The surface that this antibody Fv covered on its target, a BON domain-containing protein from Armatimonadota, was made of helices and loops rich in charged side chains. One part offered aspartates and glutamates, and another offered adjacent arginines followed by a tyrosine. All structures and all effects of sequence changes described here were computed, not measured.

Target sequence: MPAVNKEAMLRVRALVNRRYVDASLLNIHVIGGTVHFTGVLRHLRNHPDIDLRAEMEHITHIVRQQPGLREVIWDVTVRD

Starting Fv: VH: QVQLQESGPGLVKPSETLSLTCTVSGFSSSRRGVHWVRQAPGKGLEWLGVINRKGDTGYNTPFTSRLTISVDTSKNQFSLKLSSVTAADTAVYYCARARSQGLSHWGQGTLVTVSS VL: EIVLTQSPDFQSVTPKEKVTITCRASQSVWDDLHWYQQKPDQSPKLLIKHATTLQSGIPSRFSGSGSGTDFTLTINSLEAEDAATYYCQQKDFGQYTFGQGTKLEIK

This is the structural model for those sequences.
């Protein structure tokens, strides 16, 4: 079982935390240059115009700009 | 594709309520917000507020006491009411839509003049 | 409240020149800074989203850069149709704000 890359996971978590989404139930694992998102992604009520799927696309974009990160897999429930 | 159209009276008397409607046509995500933005003649853009199809709102702070934004989802209509208007509220009023913050689609705007 | 301050307020420019417009945020807005062009008697048009992402149909002479508090819109080789007013816009917690605008005129 390959180890979770905790340093990369913490960097990805920081990038996600800057987005206008509720990621409190989002799990993040980084394995071999691939970032896996699981769990639940929810809308923030005080940001009523935010499209969660557009934010996922933006997160994918910024994660792929990180050194050593090439792929992003979303396996989440999107709760709007 | 996505089109927005503002409508409402072009003239409003001081102290009365300015009332506008934005009708949205074309494909629409229930999660995308409709924003109201105004521009006084010769001045810059001023964000007023946003609403989504669930009725969740955000307002620009100076307007929280006078501004109400609402939605009628059955008609794809978004309404703006601004109470106690003065000449300072004379402006072109726009409705606009965003995907992830950028206001990519704008109505043509409607001029509202506040005058006796 | 985050204040966006654009510079300059007004610039008279010569065709083919490189033009730079700046936008400074009073607090970090990360990459949540967007640029618009507005020609007389028209609705604003989104040029650049998230500081650097050029929107479809916008000429490649437009580019954006910056993050945090300092942002730049660049027109690499100005054309006559680029005479317009340019606005930056940001989202923060609960608020959207626009810069005061930068008007470009052709000499």
């Amino acid at each position: 079982m390959p180890a979770v890359n905790k340093e990369a996971m913490l960097r990805v978590r920081a990038l996600v935390n800057r987005r206008y989404v509720d990621a409190s139930l989002l799990n993040i694992h980084v394995i071999g240059g691939t970032v896996h998102f699981t769990g639940v992604l929810r809308h923030l009520r005080n940001h009523p115009d935010i499209d969660l799927r557009a934010e996922m696309e933006h997160i994918t974009h910024i994660v792929r700009q990180q050194p050593g990160l090439r792929e992003v897999i979303w396996d989440v429930t999107v709760r709007d | 594709q996505v089109q927005l159209q503002e409508s409402g009276p072009g003239l409003v008397k001081p102290s009365e309520t300015l009332s506008l409607t934005c009708t949205v046509s074309g494909f629409s995500s229930s999660r995308r917000g409709v924003h109201w933005v105004r521009q006084a003649p010769g001045k810059g853009l001023e964000w007023l507020g946003v609403i989504n199809r669930k009725g969740d709102t955000g307002y620009n702070t100076p307007f929280t006491s006078r501004l109400t934004i609402s939605v009628d989802t059955s008609k794809n209509q978004f309404s703006l009411k601004l109470s106690s208007v003065t000449a300072a509220d004379t402006a072109v009023y726009y409705c606009a839509r965003a995907r992830s913050q950028g206001l990519s689609h704008w109505g043509q705007g409607t001029l509202v003049t506040v005058s006796s | 409240e985050i204040v966006l301050t654009q510079s300059p307020d007004f610039q008279s420019v010569t065709p083919k020149e490189k033009v730079t417009i700046t936008c400074r945020a009073s607090q970090s807005v990360w990459d949540d800074l967007h640029w618009y062009q507005q020609k007389p008697d028209q609705s604003p048009k989104l040029l650049i989203k998230h500081a650097t992402t050029l929107q479809s149909g916008i000429p490649s002479r437009f580019s954006g850069s910056g993050s945090g508090t300092d942002f730049t819109l660049t027109i690499n080789s100005l054309e006559a149709e680029d005479a317009a007013t340019y606005y930056c816009q940001q989202k923060d917690f609960g608020q959207y704000t626009f810069g005061q605008g930068t008007k470009l005129e052709i000499k």

Numbering runs sequentially along each chain. Binder residues carry the label VH or VL, and unlabelled residues belong to the target.

In the starting design, which served as the first template, VH Arg99 formed salt bridges with Asp51 and Glu57, VH Arg32 with Asp51, and VH Arg31 with Asp80. VL Lys91 and VL Tyr96 converged on Asp49, while VL Asp31 and VL Asp32 paired with Arg19. Each candidate was made from the template, the best design up to that point.

The predicted consequence of VH Q101Y with VL G94K was weakened binding. VH Gln101 had only grazed the target, whereas the tyrosine packed against Ile50 and Glu55 and hydrogen-bonded to Glu55 and the Asp51 backbone. VL Lys94 found no steady partner. The salt bridges from VH Arg99 to Glu57 and from VL Lys91 to Asp49 disappeared, which may have outweighed the gains.

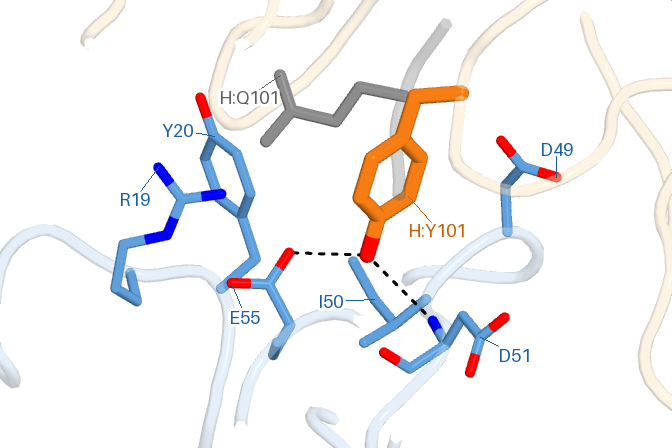
VH Q101Y is shown near Ile50, Asp51 and Glu55, with the old side chain in gray, the new one in orange and target residues in blue. The close-ups each come from a single predicted structure, whose polar contacts are dashed; a bond that most other predictions lack is treated as absent in the text.

The VH Q101Y variant, on its own, was dropped as a poorer predicted binder. The ring again made extensive contact, but the pose shifted: VH Arg99 lost Glu57, VL Asp31 lost Arg19, and VH Asn52 lost its hydrogen bond to the Pro48 backbone. Tyrosine here apparently fitted only at the expense of polar contacts elsewhere.

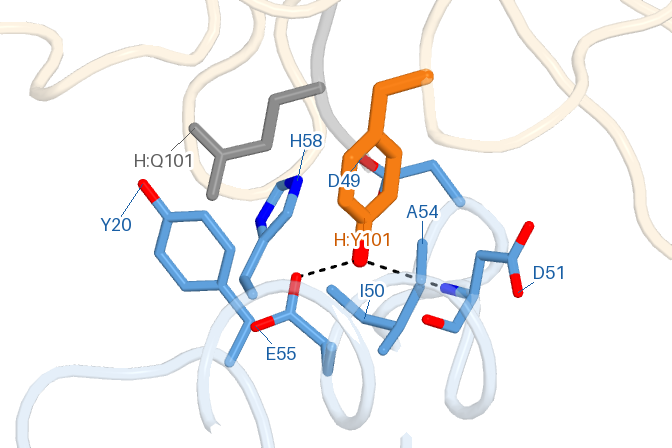
VH Q101Y is shown with Ile50, Asp51, Glu55 and His58.

The VL D31Q/D32N/D92I changes seemed to hurt predicted binding severely, and no reliable pose emerged. VL Asp92 had been marginal, but the other two aspartates had both paired with Arg19. Amides can hydrogen-bond but cannot balance an arginine's charge, a plausible cause of the loss, although no single change was isolated.

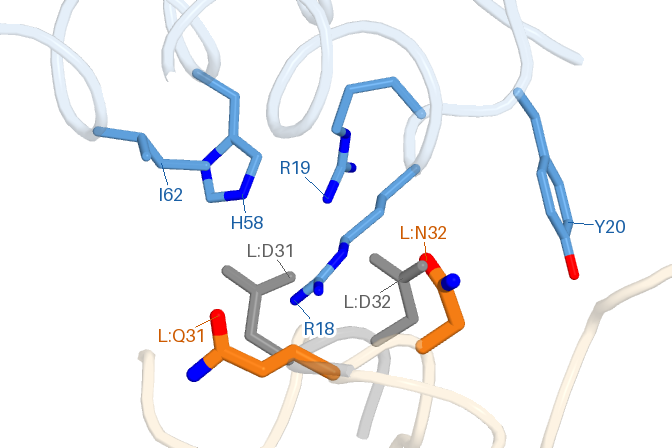
VL D31Q/D32N is shown near Arg18, Arg19 and His58.

Combining VH G58F with VL D32L/F93Q led to a large loss of predicted affinity. The complex could not be modelled with confidence. VH Gly58 and VL Phe93 had scarcely reached the target, so suspicion fell on replacing a charged partner of Arg19 with leucine, though the other changes could also have contributed.

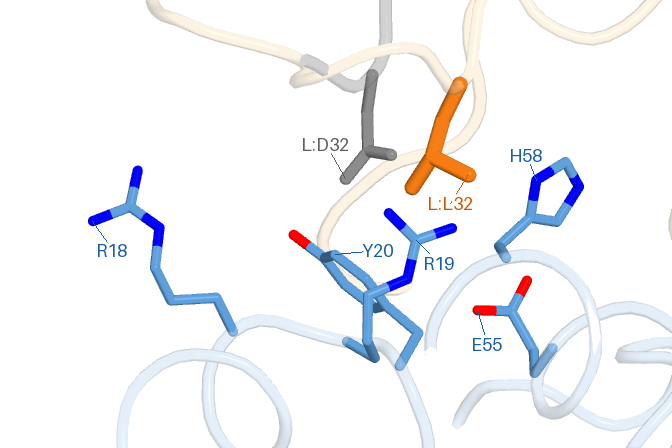
VL D32L is shown with Arg19, Tyr20 and His58.

Upon VL H50R, the complex was predicted to form far less readily. The histidine had rested against His58, and the variant had no dependable pose. Arginine may have been too long for this site, or its charge unwelcome near Arg19.

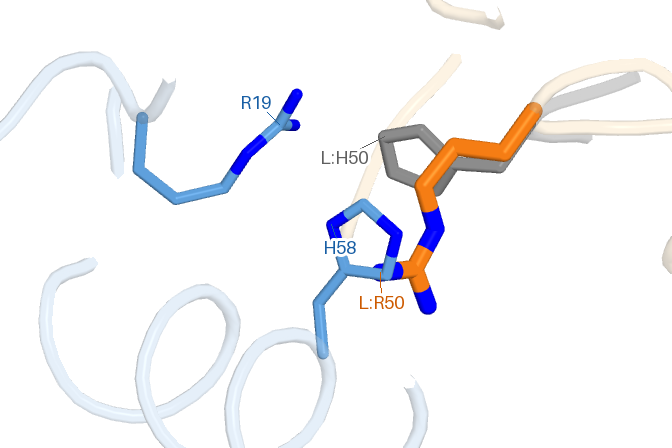
VL H50R, laid onto the template's pose, is shown beside Arg19 and His58.

The variant carrying VH R31K/G33N and VL D32L showed much poorer computed binding, and its placement was uncertain. Lysine kept the charge that had faced Asp80, asparagine added bulk near Asp49, and leucine removed a salt bridge to Arg19. Every candidate that neutralized VL Asp32 had fared badly, which suggested that its charge mattered, although it was never changed alone.

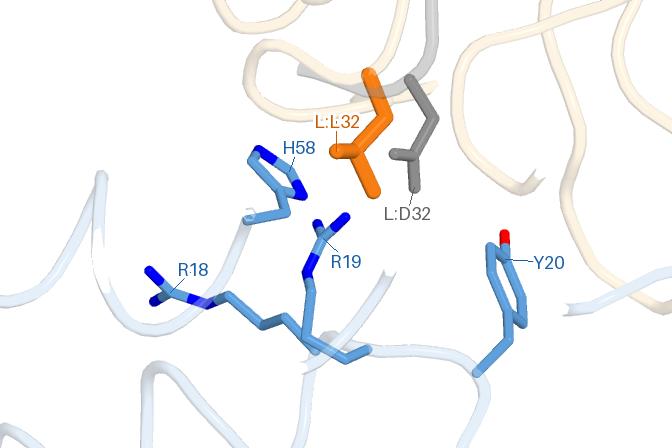
VL D32L, superimposed on the template's pose, is shown near Arg18, Arg19 and Tyr20.

VL F93Y resulted in stronger predicted binding, and this candidate became the template. Where phenylalanine had brushed Tyr20 and His47, tyrosine packed against both. VH Arg31 also gained packing and a hydrogen bond with His43, so the benefit may have combined closer aromatic contact with an adjustment farther away.

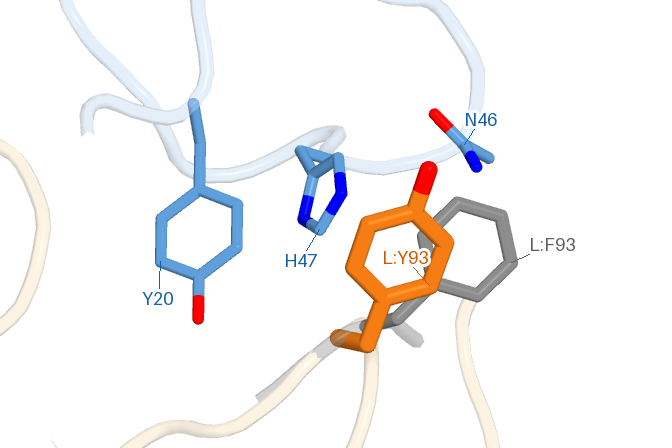
VL F93Y is shown with Tyr20, Asn46 and His47.

The VL K91Y variant was expected to bind worse and was set aside. Tyrosine preserved the lysine's packing against Tyr20, His47 and Ile50, and even its hydrogen bond to His47, but could not replace the salt bridge to Asp49. New contacts to Asp49 from VH His35 and VH Val50 apparently did not compensate, and VH Arg31 lost its hydrogen bond to His43. The positive charge was probably the lysine's advantage.

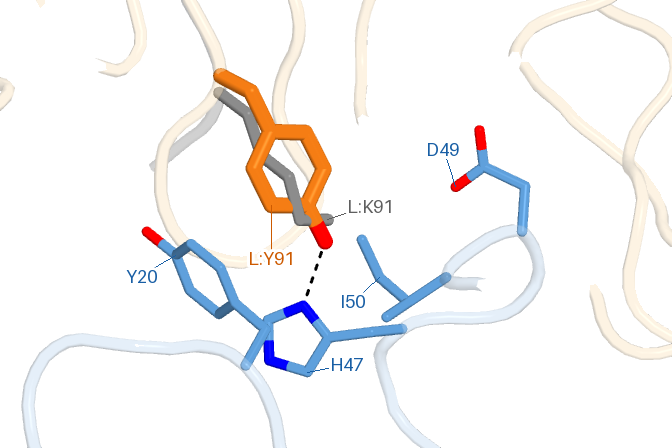
VL K91Y is shown among Tyr20, His47, Asp49 and Ile50.

Together, VH R53H/S100F and VL W30H appeared to do great harm to modelled binding. VH position 53 had no steady contact before or after, and VL His30 lay against Arg18 as the tryptophan had. The clearest local difference was at VH Ser100, whose hydrogen bonds to Glu55 and the Asp51 backbone gave way to a phenyl ring on Ala54. VH Arg99 lost its own contact with Ala54, and VH Arg31 left His43. A bulky nonpolar group probably suited this acidic patch poorly, though it was not tested alone.

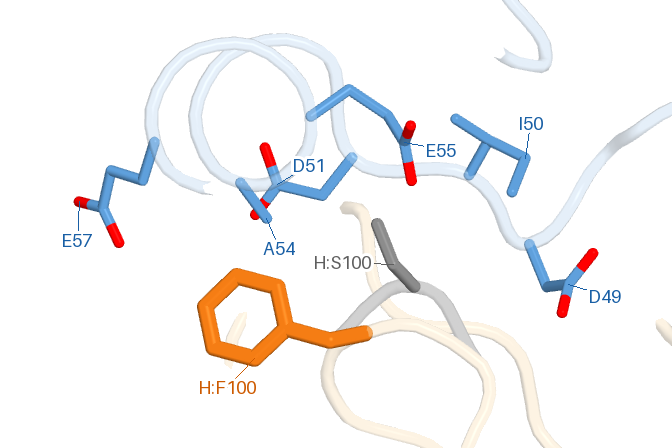
VH S100F is shown near Asp51, Ala54 and Glu55.

VH R99G brought a steep fall in predicted affinity and left no trustworthy pose. The arginine had packed against Asp51 and Ala54 while bridging the carboxylates of Asp51 and Glu57. Glycine supplied neither reach nor charge, and may also have loosened CDR-H3.

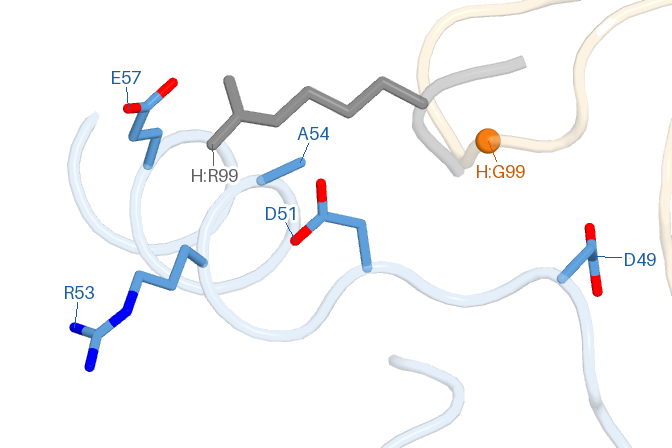
VH R99G is shown with Asp51, Ala54 and Glu57.

After VL Y93S, the complex was predicted to form about as readily as before, and the template kept its tyrosine. Serine made only glancing contact with Tyr20 and His47. Giving up the packing at so little cost suggested that an aromatic ring was not essential here.

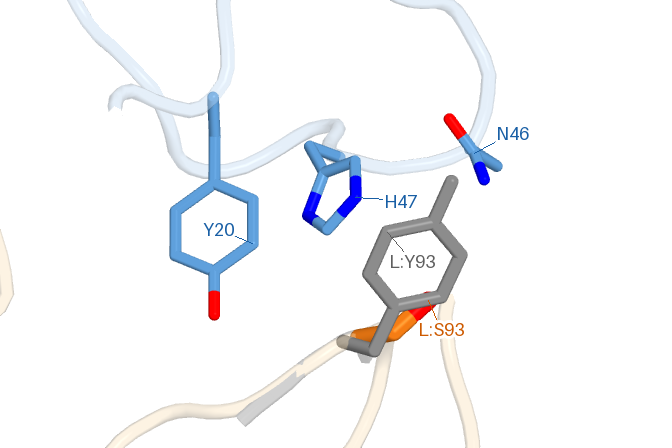
VL Y93S is shown beside Tyr20, Asn46 and His47.

The VH G33A/D56R variant showed better predicted binding and became the template. The alanine's methyl group settled against Asp49, as did VH Val50 and VL Lys91. At VH position 56, a salt bridge with Arg45 gave way to arginine packed against arginine, while VH Arg31 lost contacts with His43 and Asp80. Arginines can stack despite their like charges, and closer packing around Asp49 may have helped, but the contacts did not clearly explain the gain or assign it to either change.

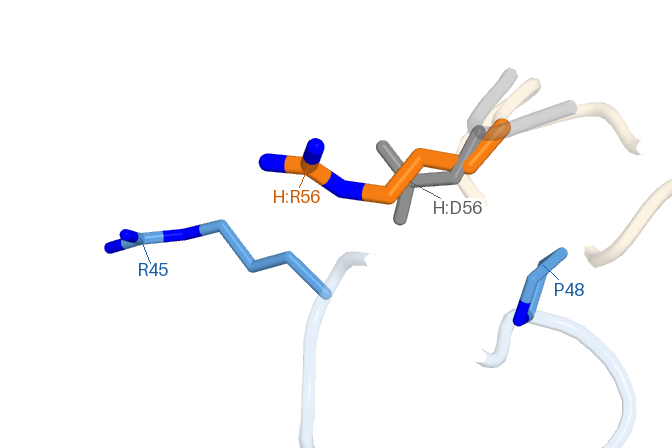
VH D56R is shown with Arg45 and Pro48.

The consequence of VH R99G with VL W30Y was greatly weakened binding in the prediction. VL Tyr30 retained the contact with Arg18, but VH Gly99 made no steady contact, leaving the arginine's bridges to Asp51 and Glu57 unreplaced. Gains elsewhere, including a salt bridge from VH Arg31 to Asp80, did not rescue the candidate. Given its earlier effect alone, VH R99G was the likely cause.

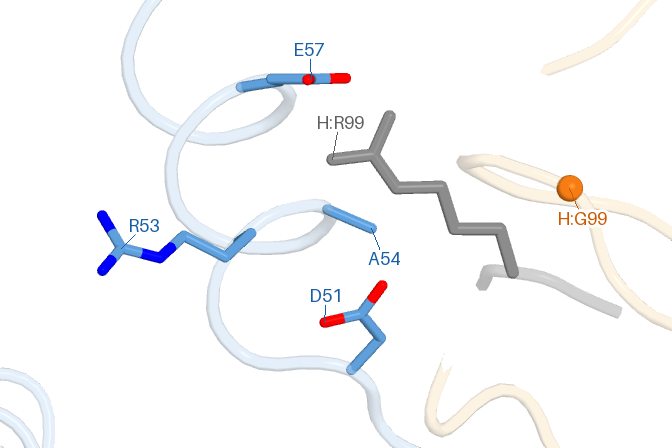
VH R99G is shown near Asp51, Arg53, Ala54 and Glu57.

The VL G94A/Y96A variant was discarded, with far worse predicted binding. Neither alanine held a steady contact. VL Tyr96 had both packed against Asp49 and hydrogen-bonded to it, and the variant also lost the packing of VH Val50 on Asp49 and of VL Lys91 on Tyr20. Uncovering Asp49 seemed the likeliest explanation, although replacing the glycine could also have strained CDR-L3.

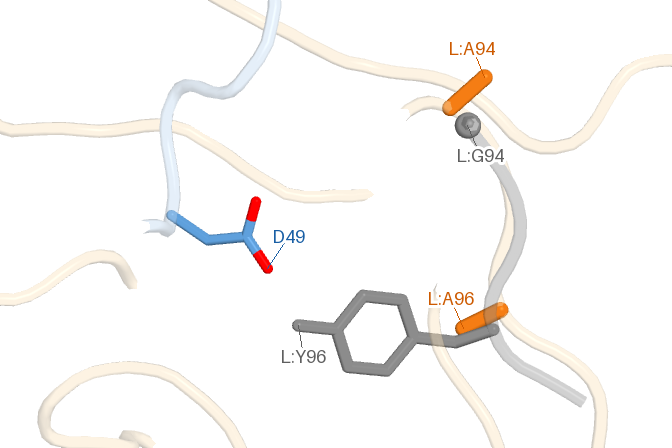
VL G94A/Y96A is shown with Asp49.

The VL D31Y change seemed to hurt computed binding. The aspartate's salt bridge to Arg19 and hydrogen bond to His58 were exchanged for a ring that only skimmed His58. VL Trp30 picked up contacts with Leu15 and Ile62, but these apparently counted for less than the lost polar pairing.

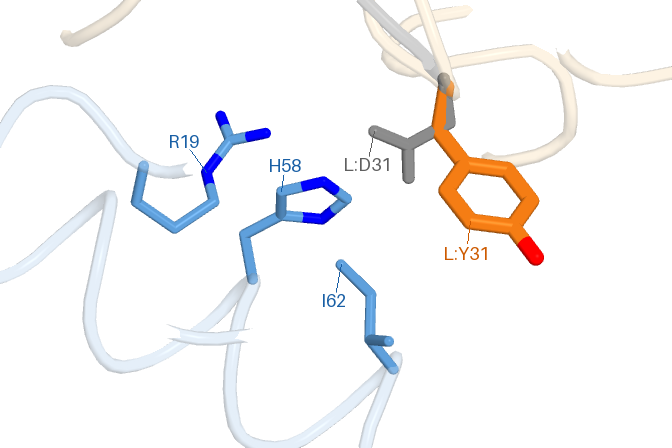
VL D31Y is shown with Arg19, His58 and Ile62.

Combining VH R32G with VL W30H/Y93N gave a gain in predicted affinity, and all three changes were kept. VL Tyr93 had been only lightly engaged in this template, whereas VL Asn93 made backbone hydrogen bonds with Tyr20 and His47. VL His30 stayed against Arg18. VH Gly32 gave up a salt bridge to Asp51, but VH Ser100 gained a hydrogen bond to that residue's backbone. VL Asp31 also gained packing on His58, while VL Lys91 lost its packing on Asp49. The new hydrogen bonds may have outweighed the losses, though no change could be credited separately.

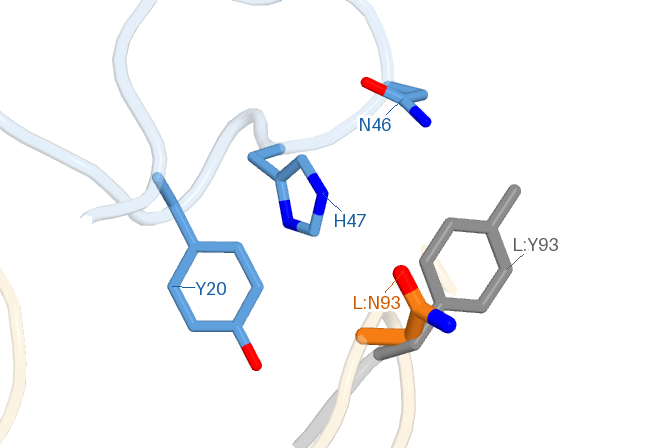
VL Y93N is shown with Tyr20, Asn46 and His47.

This candidate was the best of the series. It differed from the start by VH R32G/G33A/D56R and VL W30H/F93N, had a confidently modelled interface, and was predicted to bind far better.

Final Fv: VH: QVQLQESGPGLVKPSETLSLTCTVSGFSSSRGAVHWVRQAPGKGLEWLGVINRKGRTGYNTPFTSRLTISVDTSKNQFSLKLSSVTAADTAVYYCARARSQGLSHWGQGTLVTVSS VL: EIVLTQSPDFQSVTPKEKVTITCRASQSVHDDLHWYQQKPDQSPKLLIKHATTLQSGIPSRFSGSGSGTDFTLTINSLEAEDAATYYCQQKDNGQYTFGQGTKLEIK

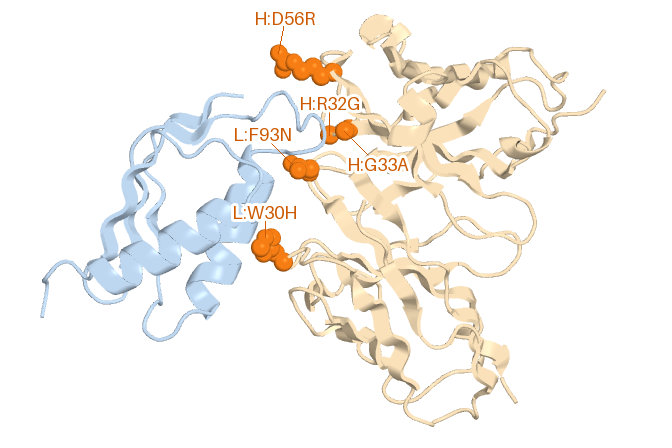
The whole final complex is shown with the target in pale blue, the binder in pale orange and the side chains that differ from the start as orange spheres.

The predictions favored a binder that answered the target's charges at three sites. Asp51 and Glu57 called for a long cation, arginine, at VH 99. Asp49 was best served by lysine at VL 91, probably supported by the ring and hydroxyl of VL Tyr96. Arg19 called for a carboxylate at VL 31 and, judging from combined changes, at VL 32. Beside these, the favored designs kept histidine at VL 50 against His58 and a small hydrogen-bonding serine at VH 100.

There was more freedom at VL 93, which accepted tyrosine or small polar residues, and at VL 30, where different rings all reached Arg18. VH Gly32, VH Ala33 and VH Arg56 were favored as parts of combinations. The predictions argued against neutralizing the central salt bridges, placing arginine at VL 50, or putting large aromatic groups at VH 101 and probably VH 100. On this surface, added packing seldom made up for disturbing those charge pairs.